# Side-chain substitutions in a nanobody designed against endoribonuclease YbeY

## Sequences and site

Target, endoribonuclease YbeY from Alphaproteobacteria: MKKTIEATYYSQSKKWPRRLPKIRLIGKKVIRIMKNYFNNNSEFNLNIILSDKKKIKELNKKYKKKYKDTDVLTFVSQISNKYVGKILYCDIFFSIETIESFIKNKNISLYDHFTHLLVHSLLHINGYKHKNLNEFKKMKKQEIKILKQLSIEDPYKIDV

Starting binder, a nanobody (VHH): QVQLQESGGGLVQAGGSLRLSCAASERSYNIAYMGWFRQAPGREREFLAQIFLITGTTYYAESVKDRTTISRDNAKNTVYLEMNNLNADDTGIYFCAATESIPLLPPGGYQYWGQGTQVTVSS

The target site comprised strand residues, including Phe75 to Ile79, Tyr89, Asp91 and Phe93, bordered by Leu59, Tyr63 and His124. Initially, the binder's Tyr33 (CDR1), Phe52 and Ile54 (CDR2) converged on target Phe75, while CDR3 reached His124. Numbering is sequential along each chain, not by an antibody scheme. All structures and binding outcomes were computed rather than measured.

## CDR3 and its neighboring loops

Step 1 combined threonine 57 to arginine in CDR2 with serine 101 to alanine and isoleucine 102 to asparagine in CDR3. Contact with the target was predicted to strengthen, and this design became the running best. Arg57 packed against target Asn47, which threonine had only grazed. Ala101 kept the contact with target Phe75 and added Tyr63, an aromatic setting that plausibly suited a methyl group, while position 102 remained peripheral. No single substitution could be credited.

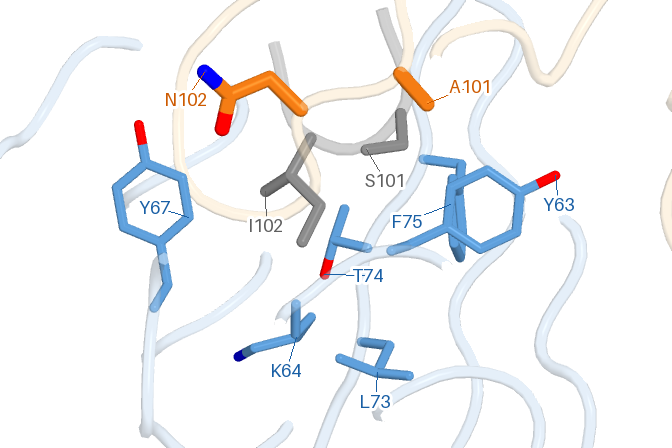
Serine 101 to alanine and isoleucine 102 to asparagine near target Tyr63, Thr74 and Phe75, with old side chains gray, new ones orange and target residues blue. Throughout, dashed lines are the polar contacts of just the one model drawn; the text follows the consensus of the predictions, so the two can differ.

Step 2 changed leucine 104 to threonine in CDR3. Predicted binding surpassed that of the running best, and the substitution was kept. Leucine had packed on target Lys64 and made a backbone hydrogen bond to His124, whereas threonine merely brushed Lys131. The binder's Pro103 also left Lys64, so the contacts did not explain the gain.

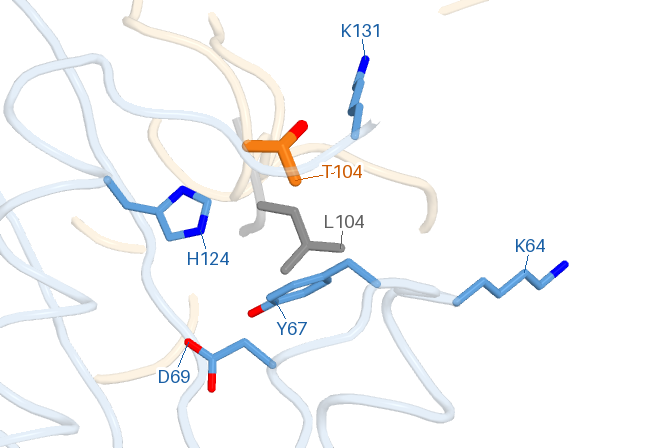
Leucine 104 to threonine, with target Lys64, His124 and Lys131.

Step 3 paired isoleucine 31 to histidine in CDR1 with glycine 109 to tyrosine in CDR3. The computed effect was strongly unfavorable, and the pair was discarded. The backbone of Ile31 had hydrogen-bonded to target Tyr63, and Gly109 had lain at the edge of Gln78. The variant could not be placed reliably, and either new ring might have been responsible.

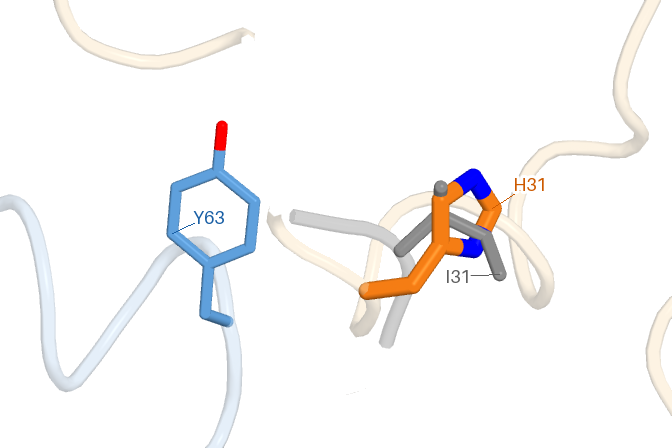
Isoleucine 31 to histidine, with target Tyr63.

Step 4 examined tyrosine 29 to aspartate in CDR1 with leucine 105 to phenylalanine in CDR3. Modelled binding was enhanced, and both were carried forward. Position 29 stayed marginal, near target Tyr63. Leu105 had scarcely reached target Lys129, but Phe105 packed on Thr74, His124 and Ile125, and the binder's Tyr33 gained a hydrogen bond to the backbone of target Asp91. A broad ring covering a partly nonpolar patch was a plausible explanation, although it was not tested alone.

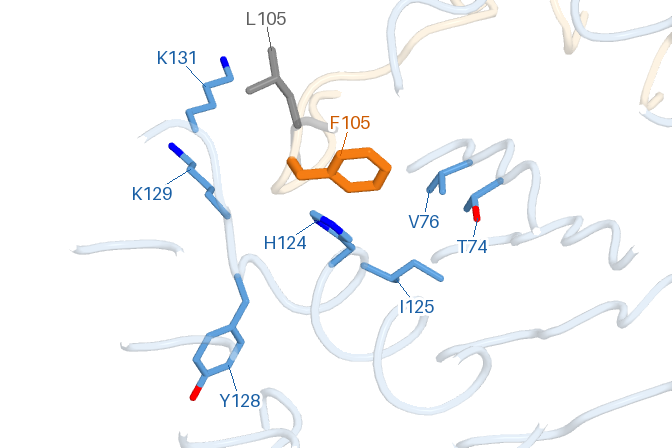
Leucine 105 to phenylalanine, with target Thr74, His124, Ile125 and Lys129.

## Position 57 and the flanks of CDR3

Step 5 evaluated arginine 57 to glycine with tyrosine 110 to leucine in CDR3. The pair hurt predicted binding and was dropped. Arg57 had hydrogen-bonded to target Thr8 and packed on Asn47, while Tyr110 had lightly touched target Ser77, Gln78 and Ile79. Neither replacement held a steady contact. The binder's Tyr59 picked up Asn47, but this apparently did not offset shortening both side chains.

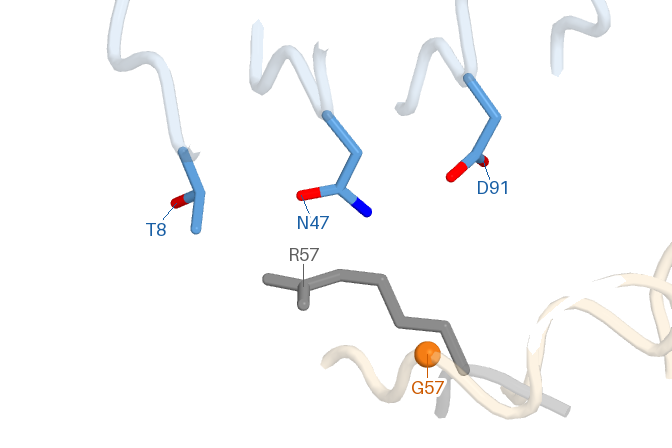
Arginine 57 to glycine, with target Thr8, Asn47 and Asp91.

Step 6 applied glycine 108 to lysine in CDR3. Contact with the target was expected to weaken sharply, and glycine was retained. Gly108 had only skimmed target Gln78, yet the variant had no dependable binding pose. The position may have lacked room for a long side chain, or required a backbone geometry that glycine adopts most easily.

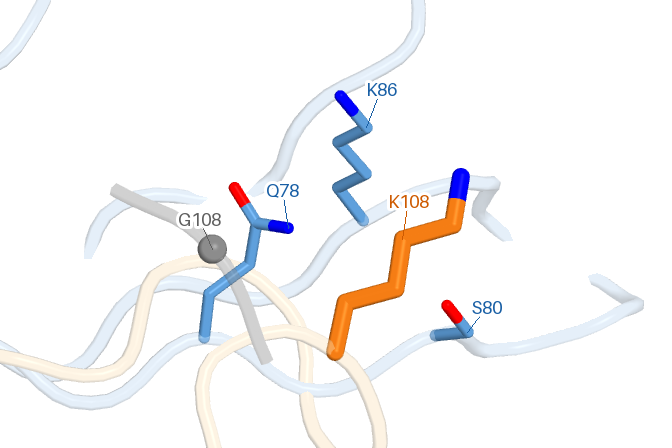
Glycine 108 to lysine, laid onto the earlier design's pose, with target Gln78, Ser80 and Lys86.

Step 7 changed alanine 101 to arginine. Computed binding was on par with that of the running best, so alanine stayed. Alanine had packed on target Tyr63 and made a backbone hydrogen bond to Lys65. Arginine packed on Tyr63 and Phe75, formed a salt bridge with Asp69 and hydrogen-bonded to the Thr74 backbone. The cost of desolvating and ordering it, together with contacts lost by the binder's Tyr33 and Thr99, may have cancelled these additions.

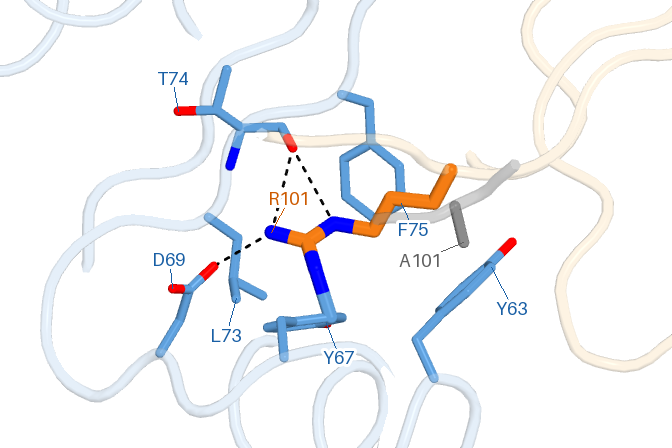
Alanine 101 to arginine, with target Tyr63, Asp69, Thr74 and Phe75.

Step 8 introduced glycine 108 to glutamine. The prediction was strongly unfavorable, and the substitution was rejected. The light contact with target Gln78 again gave way to an uncertain pose. Because glutamine is neutral, crowding or backbone strain fitted both substitutions here better than charge did.

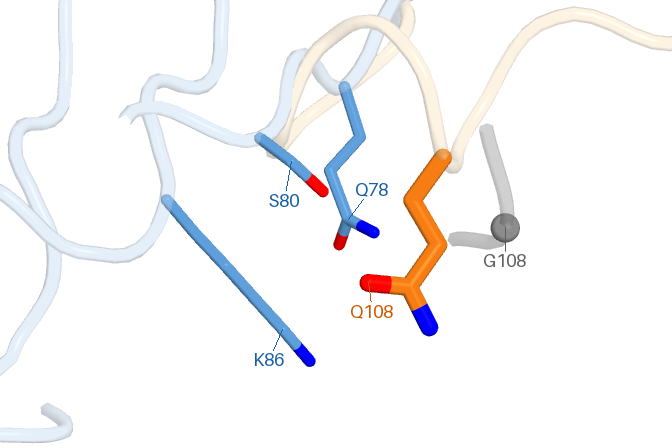
Glycine 108 to glutamine, laid onto the earlier design's pose, with target Gln78, Ser80 and Lys86.

## CDR1 and CDR2 on the target strands

Step 9 examined isoleucine 54 to lysine with tyrosine 59 to tryptophan, both in CDR2. Predicted binding was greatly diminished, and neither was kept. Ile54 had nestled among target Leu59, Tyr63, Phe75 and Phe93, while the binder's Tyr59 had packed on target Tyr89 and hydrogen-bonded to Asp91. No reliable complex emerged. Burying a charge in that hydrophobic cluster was probably costly, though the bulkier tryptophan could also have contributed.

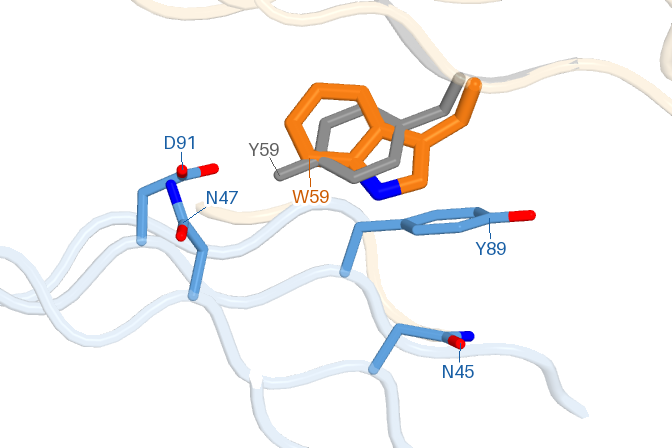
Tyrosine 59 to tryptophan, laid onto the earlier design's pose, with target Asn47, Tyr89 and Asp91.

Step 10 evaluated tyrosine 33 to glycine, phenylalanine 52 to leucine and glycine 108 to arginine together. They severely hurt modelled binding and were discarded. Tyr33 had packed along target Phe75, Val76 and Ser77, hydrogen-bonding to Asp91 and to the strand backbone. Phe52 had rested on target Phe75, Asp91 and Phe93. The pose became uncertain, but the rings' importance could not be isolated, since replacing Gly108 alone had already had that effect.

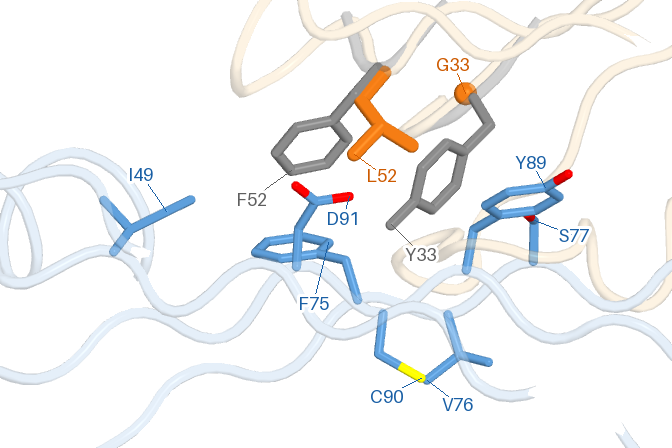
Tyrosine 33 to glycine and phenylalanine 52 to leucine, laid onto the earlier design's pose, with target Phe75, Ser77, Tyr89 and Asp91.

Step 11 applied tyrosine 59 to lysine. Binding was expected to persist essentially unchanged, and the running best stood. Lysine kept the packing on target Tyr89 but lost the hydrogen bond to Asp91. The binder's Arg57 exchanged its hydrogen bond to target Thr8 for contacts with Tyr10 and a salt bridge with Asp91, which may have compensated.

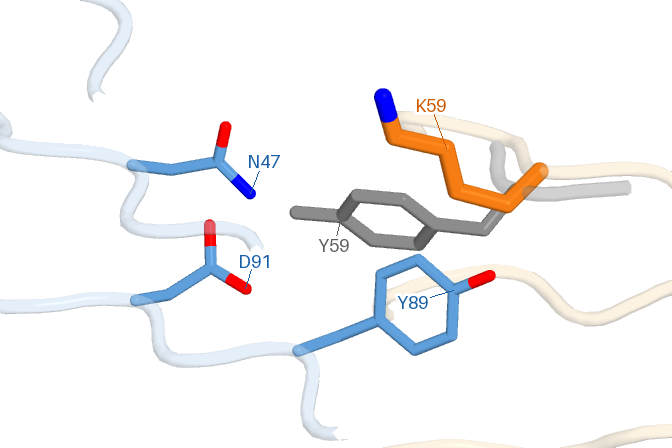
Tyrosine 59 to lysine, with target Asn47, Tyr89 and Asp91.

## The rim of the interface

Step 12 combined glycine 109 to leucine with tyrosine 110 to leucine. Predicted binding was worse than that of the running best, and the pair was dropped. Leu109 packed on target Gln78, which glycine had only grazed, but Leu110 lost the light contacts with Ser77 to Ile79. The binder's Gln50 and Thr99 also lost packing on target Tyr89 and Ser77, respectively, suggesting a wider shift.

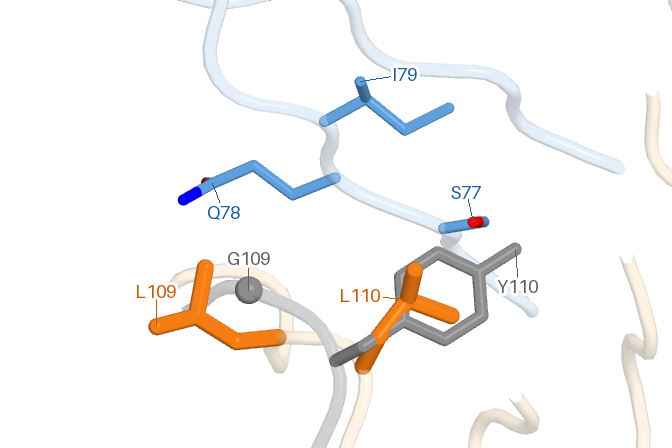
Glycine 109 to leucine and tyrosine 110 to leucine, with target Ser77, Gln78 and Ile79.

Step 13 combined proline 103 to isoleucine, proline 106 to glycine and tyrosine 110 to phenylalanine. The computed effect was unfavorable, and none was retained. Phe110 packed on target Ile79, but position 103 lost its slight contact with Thr74 and Val76, and position 106 its packing on Gly127. Prolines restrict the backbone, so their removal may have loosened CDR3, although the lost tyrosine hydroxyl could also have mattered.

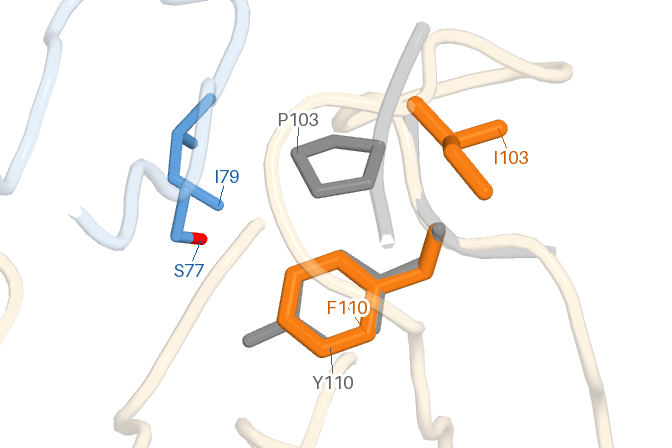
Proline 103 to isoleucine and tyrosine 110 to phenylalanine, with the old binder laid onto the new pose beside target Ser77 and Ile79.

Step 14 examined isoleucine 31 to threonine. Modelled binding was essentially unaffected, and isoleucine stayed. A faint contact with target Tyr63 became a backbone hydrogen bond, while the binder's Phe105 lost target Ile125 and Thr99 lost Ser77. Isoleucine had made the same bond in earlier models, so either branched side chain seemed compatible with it.

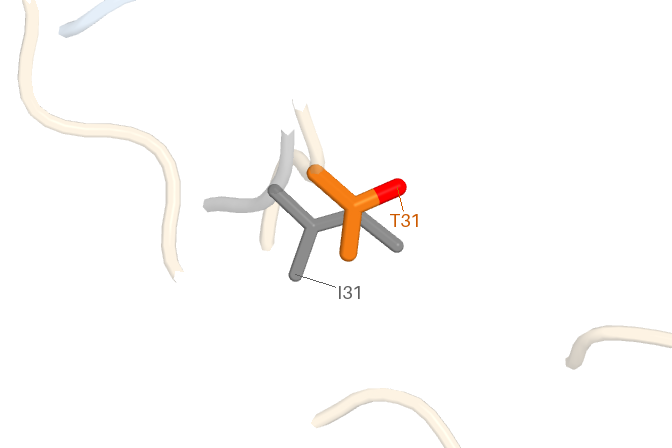
Isoleucine 31 to threonine, with no target residue close enough to be drawn.

Step 15 evaluated tyrosine 59 to aspartate. It helped predicted binding and was adopted. Aspartate kept the packing on target Tyr89 and gave up the hydrogen bond to Asp91, while the binder's Arg57 packed on target Tyr10 and formed a salt bridge with Asp91. Lysine had allowed a similar rearrangement without benefit, so the bridge alone was an insufficient explanation. A negative neighbor may have steadied Arg57 or better suited this lysine-rich target.

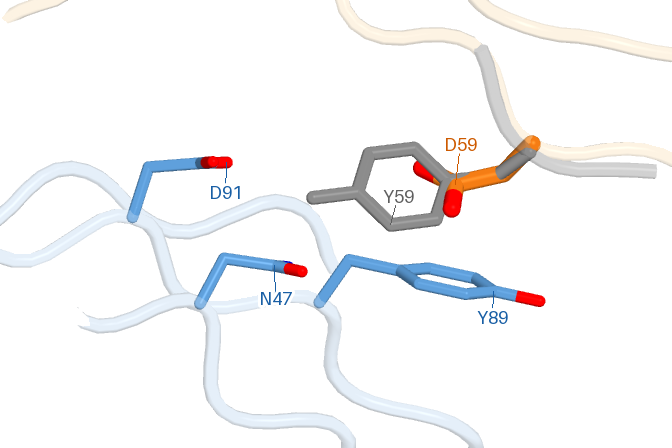
Tyrosine 59 to aspartate, with target Asn47, Tyr89 and Asp91.

## What the target wants from a binder

The best design overall carried the substitutions of steps 1, 2, 4 and 15. It had a confidently modelled interface and far better predicted binding than the starting nanobody.

Final binder: QVQLQESGGGLVQAGGSLRLSCAASERSDNIAYMGWFRQAPGREREFLAQIFLITGRTDYAESVKDRTTISRDNAKNTVYLEMNNLNADDTGIYFCAATEANPTFPPGGYQYWGQGTQVTVSS

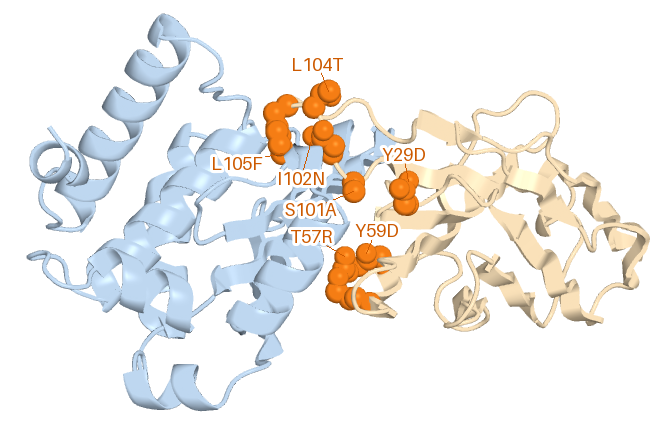
The whole final complex, with the target pale blue, the binder pale orange and side chains that differ from the start as orange spheres.

The predictions favored a hydrophobic center around target Phe75, with binder Tyr33 supplying both packing and hydrogen bonds, Phe52 an aromatic face and Ile54 a nonpolar fit against Leu59, Tyr63 and Phe93. Binder Phe105 extended the packing to target Val76, His124 and Ile125. These assignments rested on contacts and combined substitutions. At the polar edge, the models favored binder Arg57 reaching target Asp91, with aspartate at binder position 59. Alanine sufficed at binder position 101, threonine was preferred to leucine at 104, and isoleucine or threonine served at 31.

The predictions argued most clearly against long side chains in place of binder Gly108, despite its minimal contact. Less certainly, because these changes were never isolated, they disfavored a charge at binder position 54, bulk at 109, and replacement of Tyr110 or of Pro103 and Pro106.